# A minibinder against an archaeal ERCC4 domain-containing protein

Target sequence: MQQLDVGDFILSERVGVERKTVRDFLQSLIDGRLLDQAKNLAETFERPILILEGEGLYTERGIHPNAIRGALACITVDYHVSMISTSDEKETAKIIASIVRREQKEDKSEVPIRGERKSLTLSELQRFIVEGLPGISAVLAKRLLSYFGSVEEVMVASEEKLKEVHGIGQEKAKEIRRVLDARYVSEDEE

Starting binder sequence: RRRDREFRFDDADFRIYFTEDGDLVAVLEVDGRVVRVEAGGVSSKRLIRLLRILRLIKEYLEE

Modelled complex:
């Protein structure tokens, strides 16, 4: 039993980066380990990235070019692993830093790396629930919650009461009530 | 640590520890940004290369 690393650099719960030099890539292909490594990366991260570092992918070894092309196609197409080429460790670090900046904005409230990716504050959860209503944007959800005070009060509000909120017209109020009032019918029952 | 290890970690920005399974973990945190490296089952050479790249990432995040 082995605790195998998946992704050399973990940049978020969803973004993992595996770095391979051209030599490591080709050796892993020869050893029959490359595709399993790529598959494990893709199974672990929603956004798997393989950085291929160095030169000479097709010329470094005597490997048939079609074996290399086949592996690249499998990694990118079958496993959905994004590939980025870099010339050296310095460029690899630059690319990773750029990904980190994009994935982890300076606003800490948006991108906690550790722990619970789906951890919402109570207010965020309330807004998330109300945003599920037809035609309701984040702005309108916040207005509704501010006006009514709770998710429950939004969901039980009459069509007329809903229209009191700026941005909620008759059409939106009717559609909200239609969705909330309708009895649920399982697709298996139809 | 000596120069032949490529670079030195600054404890203020790096945390290095072992998990319950015995894997080495290195965590870089700069300005609220976090990069994590786990090094279970890897060779010493691979680990050293990963830590070197992590140091470079720190420098670029600080720009």
């Amino acid at each position: 039993m082995q605790q195998l690393d998946v992704g050399d650099f973990i940049l978020s719960e969803r973004v993992g980066v595996e770095r391979k030099t051209v030599r490591d890539f080709l050796q892993s292909l020869i050893d029959g380990r490359l595709l399993d490594q790529a598959k494990n990366l893709a199974e672990t991260f929603e956004r798997p990235i393989l950085i291929l570092e160095g030169e000479g992918l097709y010329t470094e070894r005597g490997i048939h070019p079609n074996a290399i092309r086949g592996a690249l196609a499998c990694i990118t197409v079958d496993y959905h692993v994004s590939m980025i080429s870099t010339s050296d460790e310095k460029e690899t670090a630059k690319i990773i830093a750029s990904i980190v900046r994009r994935e982890q904005k300076e606003d800490k409230s948006e991108v906690p790396i550790r722990g619970e990716r789906k951890s919402l504050t109570l207010s965020e959860l309330q807004r998330f629930i109300v945003e599920g209503l037809p035609g309701i944007s984040a702005v309108l959800a916040k207005r509704l919650l501010s006006y009514f005070g709770s998710v429950e009060e939004v969901m039980v509000a009459s069509e007329e009461k809903l229209k009191e909120v700026h941005g909620i017209g008759q059409e939106k109020a009717k559609e909200i009530r239609r969705v909330l009032d309708a009895r649920y019918v399982s697709e298996d029952e139809e | 640590r000596r120069r032949d290890r490529e670079f030195r970690f600054d404890d203020a920005d790096f945390r290095i520890y072992f998990t319950e399974d015995g894997d080495l973990v290195a965590v870089l945190e700069v300005d609220g940004r976090v990069v994590r490296v786990e090094a279970g089952g890897v060779s010493s050479k691979r680990l050293i290369r990963l830590l070197r790249i992590l140091r470079l990432i720190k420098e670029y995040l600080e720009e």

All structures and binding outcomes described here were computed, not measured.

## The binder's third strand and helix

Introduced into the starting binder, R33I/R36Q/A39I/Y60H was a predicted setback for binding. I33 kept arginine's contacts with target V100, R101 and Q104 while removing a positive charge near R101. However, Q36 retained only the backbone hydrogen bond to target I10, binder E38 also stopped lying against I10, and H60 lost contact with target A93. The thinner packing may have outweighed any electrostatic relief.

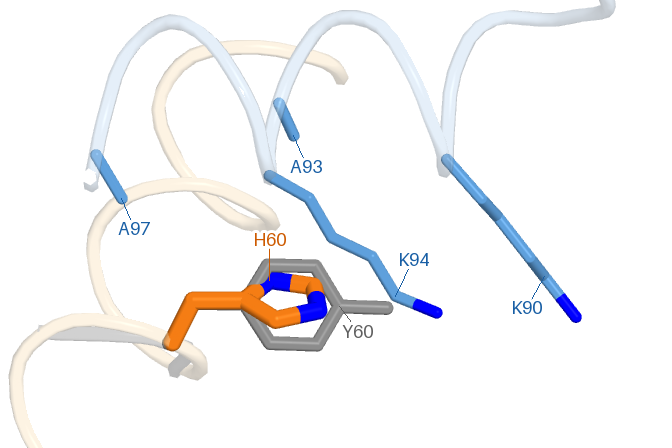
Y60H near target K90, A93, K94 and A97, with the old binder laid onto the new pose, the old side chain gray, the new one orange and target residues blue. Each close-up shows one of several predicted models, with close polar atoms joined by dashes; only those that persist from model to model count as bonds in the text.

The R33Y/L50F/I53S/Y60A variant was predicted to bind about as strongly as the starting design, which was retained. Binder I53 had rested against target F9, R19, E89, T92 and A93; serine kept only the F9 contact and a hydrogen bond to R19. A60 lost target A93, while F50 preserved leucine's contacts with target D8 and F9. Y33 removed the like charge near target R101, which perhaps offset the smaller side chains on the helix.

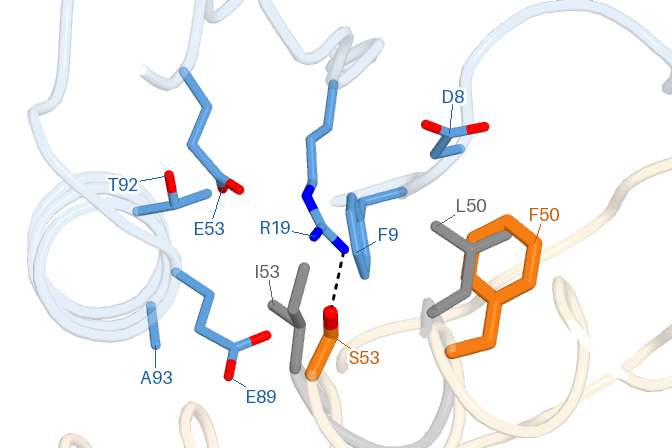
I53S and L50F beside target D8, F9, R19, E89, T92 and A93.

In the model, the R2N/R33Y/V34T/R49S form gripped the target more tightly, and it became the best design so far. Y33 lay against target V100, R101, Q104 and K105. In the binder's helix, R49 had faced the similarly charged target R19, whereas S49 hydrogen-bonded to both R19 and E89. Relief of these repulsions plausibly helped, although no mutation was isolated. T34 kept a backbone hydrogen bond to target Q104 but lost I113, and N2 lay away from the interface. Binder R46 also gained a salt bridge to target D24.

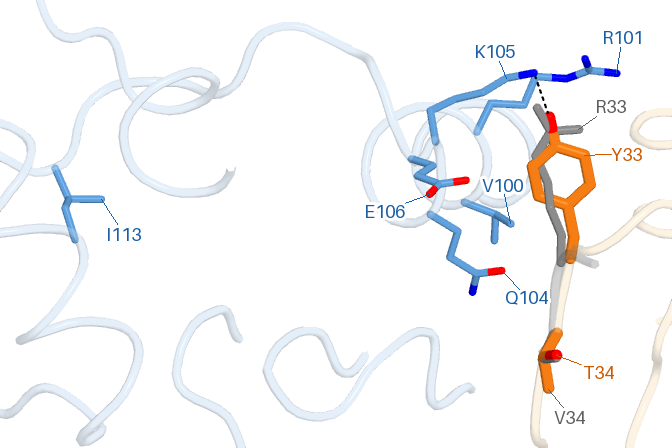
R33Y and V34T near target V100, R101, Q104, K105 and I113.

With G41L/L56Y/I57F/L61E, predicted binding dropped sharply, and the binder shifted on the target. Binder I57 had fitted among target F9, A93, I96 and A97; the bulkier phenylalanine reached V100 but lost F9 and A93. Y56 also left A93, moving to target E89 and K90. E61 formed a salt bridge with target R101 but gave up leucine's contacts with A97 and V100. The new charge pair apparently could not compensate for disturbing this hydrophobic patch.

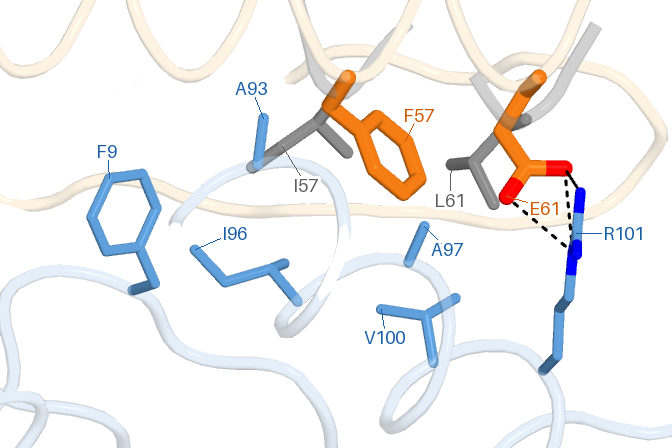
I57F and L61E facing target F9, A93, I96, A97, V100 and R101.

For the F7I/D23N/Y60F/E63Q variant, predicted affinity rose, and these mutations were carried forward into a new best design so far. F60, lacking tyrosine's hydroxyl, kept target A93 and K94 and added K90. Q63 made a backbone hydrogen bond to target R101, and binder G40 formed one with the backbone of target V6, extending the strand pairing. N23 only grazed the target and I7 made no lasting contact. The gain could not be assigned to any single mutation.

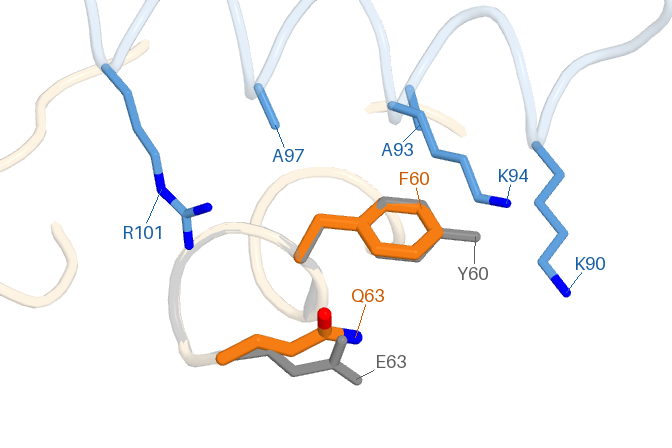
Y60F and E63Q near target K90, A93, K94, A97 and R101.

## The strand edge and the polar rim

The model indicated greatly impaired binding for E38A/L50I/R52E/L54Q. Binder E38 had touched target V6 and paired with the backbone of D8; alanine held neither contact firmly, and the bond from binder G40 to V6 disappeared too. R52E replaced a salt bridge to target E89 with a like charge, a probable penalty. I50 still met target F9, which position 54 only skimmed before and after.

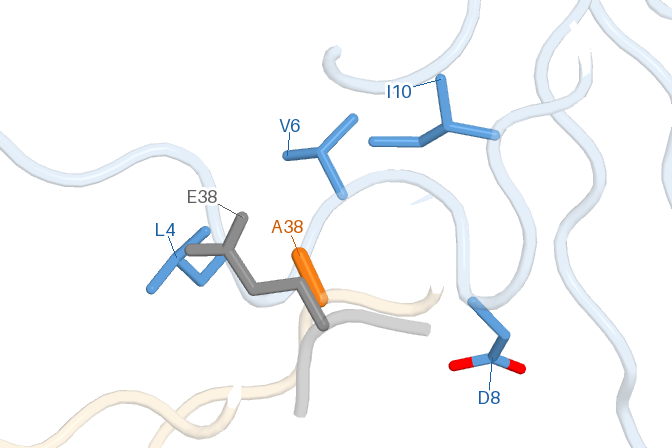
E38A beside target L4, V6, D8 and I10.

Introducing T34H/R36V/E38M/F60S was predicted to be roughly neutral, so the best design so far stood. V36 and M38 preserved the backbone bonds to target I10 and D8, suggesting that this pairing could accommodate different side chains. H34 added hydrogen bonding and packing with target Q104. These gains may have balanced the loss of binder G40's bond to target V6 and of the F60 ring's contacts with target K90, A93 and K94.

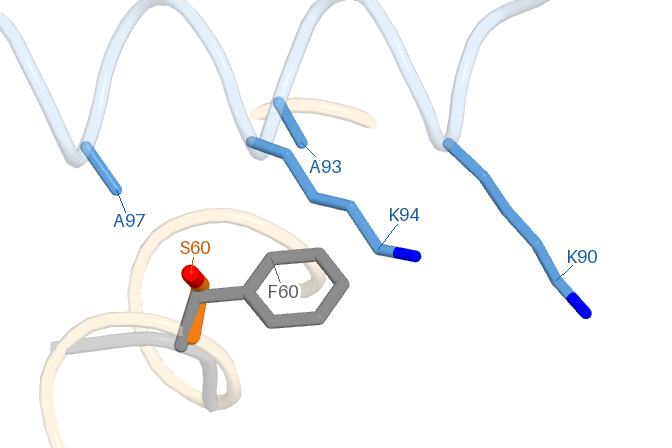
F60S opposite target K90, A93, K94 and A97.

The G32Y/Y33T/R46W/L56S variant was expected to bind far more weakly than the best design so far. T33 kept target V100 but lost R101, W46 could not replace arginine's salt bridge to target D24, and S56 hardly reached target A93. Y32 offered only glancing contacts in return. Binder I57 also lost target F9, so the damage seemed to extend beyond the mutated positions.

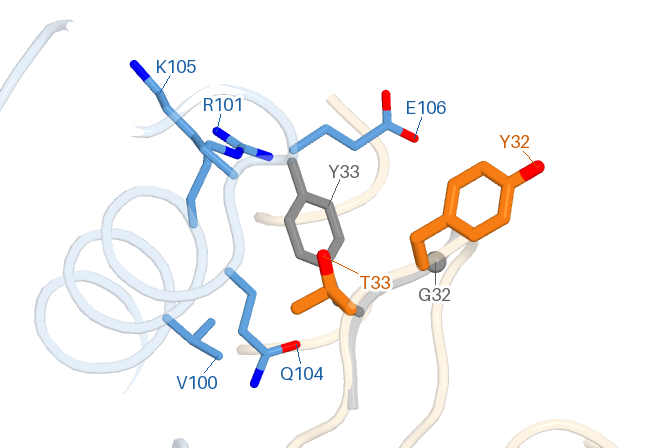
Y33T and G32Y near target V100, R101, Q104 and E106.

The R36L/G41D/R46N/L50I form held the target less tightly in the prediction, and sat differently on it. L36 kept its contacts with target I10 and added I113. Against that, N46 lost the salt bridge to target D24, I50 left target F9, and D41 found no partner. Because I50 had reached F9 in an earlier variant, its withdrawal probably reflected the shifted binder as well as isoleucine's shape.

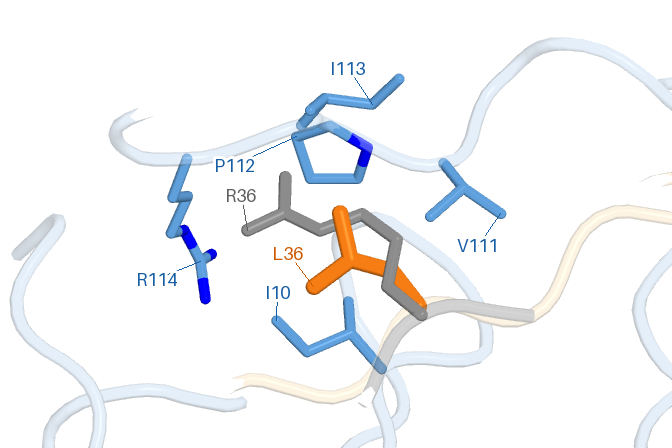
R36L near target I10, V111, I113 and R114, with the old binder laid onto the new pose.

## The helix face and the end of the strand

When Y33A/E38K/I53L/L56M was tried, modelled binding fell steeply. A33 touched target Q104 but no longer covered V100 and R101. K38 lay against target I10 without the backbone bond to D8, and binder G40 lost its bond to target V6. L53 kept most of isoleucine's neighbours, while M56 traded target A93 for E89. The conservative change at position 53 seemed a less likely cause than these combined losses.

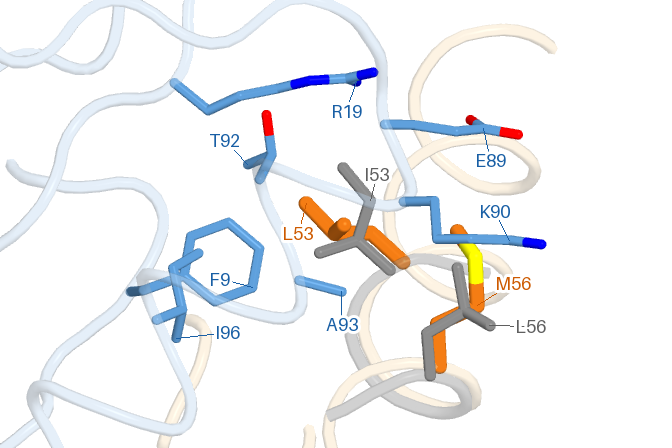
I53L and L56M against target F9, R19, E89, T92 and A93.

For D21A/R46E/L54N/E62Q, computed affinity fell relative to the best design so far. Reversing the charge at binder position 46 created a salt bridge to target R19 but placed a carboxylate near target D24, arginine's former partner. That exchange may have been unfavorable. The other positions had little contact with the target, although a polar N54 could have affected the binder's own packing.

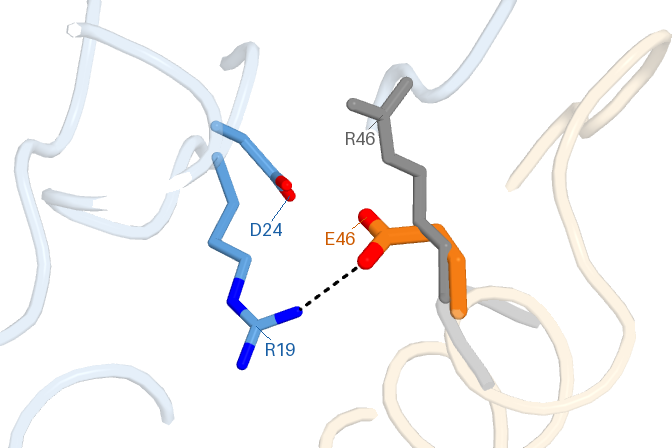
R46E near target R19 and D24, with the old binder laid onto the new pose.

The prediction for G40P/L54F/L56P/L61Q was severely impaired binding, and the model could not place the binder reliably, so no new contacts could be interpreted. Proline lacks a backbone NH and tends to disrupt helices, making P56 a plausible culprit. The variant also replaced binder G40, which had paired with target V6, and L61, which had covered target A97 and V100.

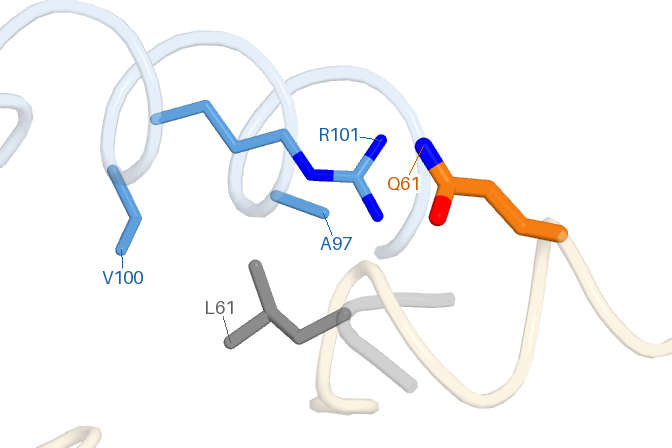
L61Q near target A97, V100 and R101, with the variant laid onto the earlier design's pose.

Introduced together, N23Q/G40K/L54R/I57L amounted to a large predicted setback, and the binder moved. L57 kept target A93 and I96 but lost F9 and A97, while K40 lost the backbone bond to target V6. Neither Q23 nor R54 engaged the target. Binder L50 also left F9. Together with the earlier I57F variant, this suggested that the site suited isoleucine's particular shape, though neither variant isolated it.

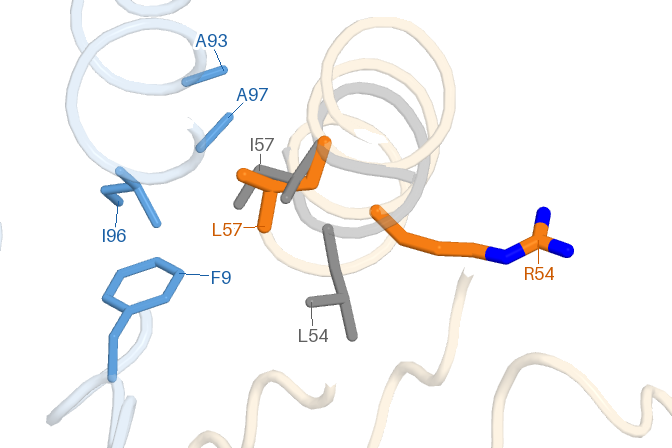
I57L and L54R near target F9, A93, I96 and A97, with the old binder laid onto the new pose.

The D21L/E38F/G40P/L54I variant was predicted to bind more weakly than the best design so far. F38 kept the backbone bond to target D8 but lost contact with V6. P40 rested against target D5 instead of pairing with V6, and binder R46 switched from target D24 to D8. Proline at position 40 thus still allowed a complex, apparently with a shorter strand pairing.

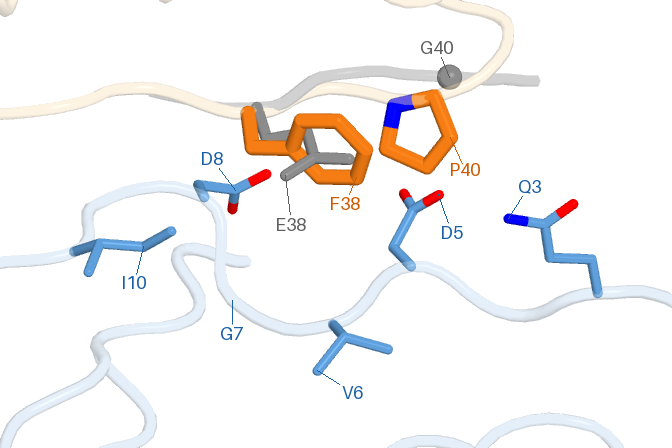
E38F and G40P beside target D5, V6, D8 and I10.

The D21T/N23I/Y33W/L50S form had a looser predicted grip on the target. W33 covered target V100 and R101 and added Q104, so lost contact at that position was an unlikely explanation. S50, however, scarcely reached target F9, binder V35 lost target V100, and binder G40 lost its bond to target V6. T21 and I23 made no lasting contact.

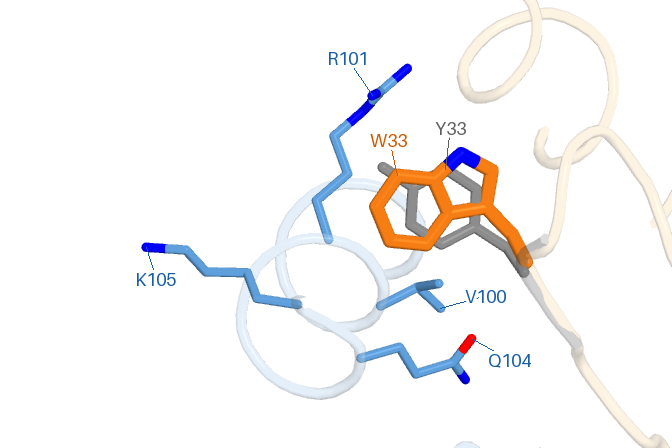
Y33W against target V100, R101, Q104 and K105.

## The whole interface

The best design overall combined R2N/R33Y/V34T/R49S with F7I/D23N/Y60F/E63Q. It was predicted to bind far better than the starting design, with a confidently modelled interface.

Final binder sequence: RNRDREIRFDDADFRIYFTEDGNLVAVLEVDGYTVRVEAGGVSSKRLISLLRILRLIKEFLEQ

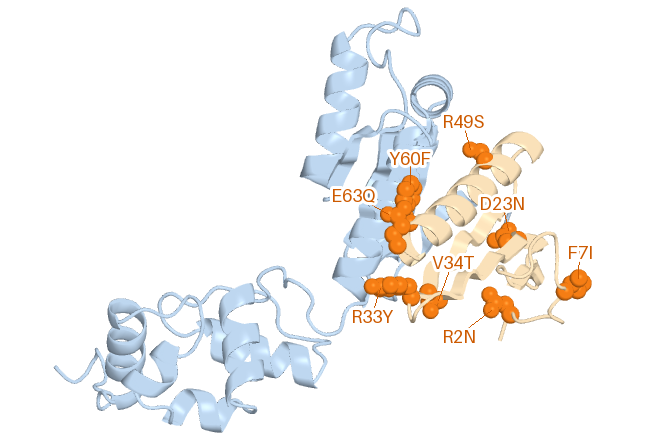
The final complex, with the target pale blue, the binder pale orange and side chains that differ from the start as orange spheres.

The predictions favored a binder that paired a strand with the target and laid a hydrophobic helix face alongside it. Binder positions 36, 38 and 40 bonded to the backbones of target I10, D8 and V6. Valine at 36 and methionine at 38 were tolerated together, while glycine was preferred at 40. Binder V35 and V37 met target L11 and F9, and tyrosine at 33 suited target V100 and R101.

On the binder's helix, L50, I53, L56, I57 and L61 covered the patch running from target F9 across A93, I96 and A97 to V100. Every variant altering L56, I57 or L61 fared far worse in the model, always with other mutations present. Variants replacing L54 also lost ground, although it hardly touched the target. Positions 53 and 60 were more forgiving, accepting small residues in some combinations.

At the rim, the predictions favored binder R46 near target D24, R52 near target E89, and an uncharged serine at 49 between target R19 and E89. They argued against like charges at these sites, proline in the helix or at the strand's end, and trading hydrophobic contact for a salt bridge.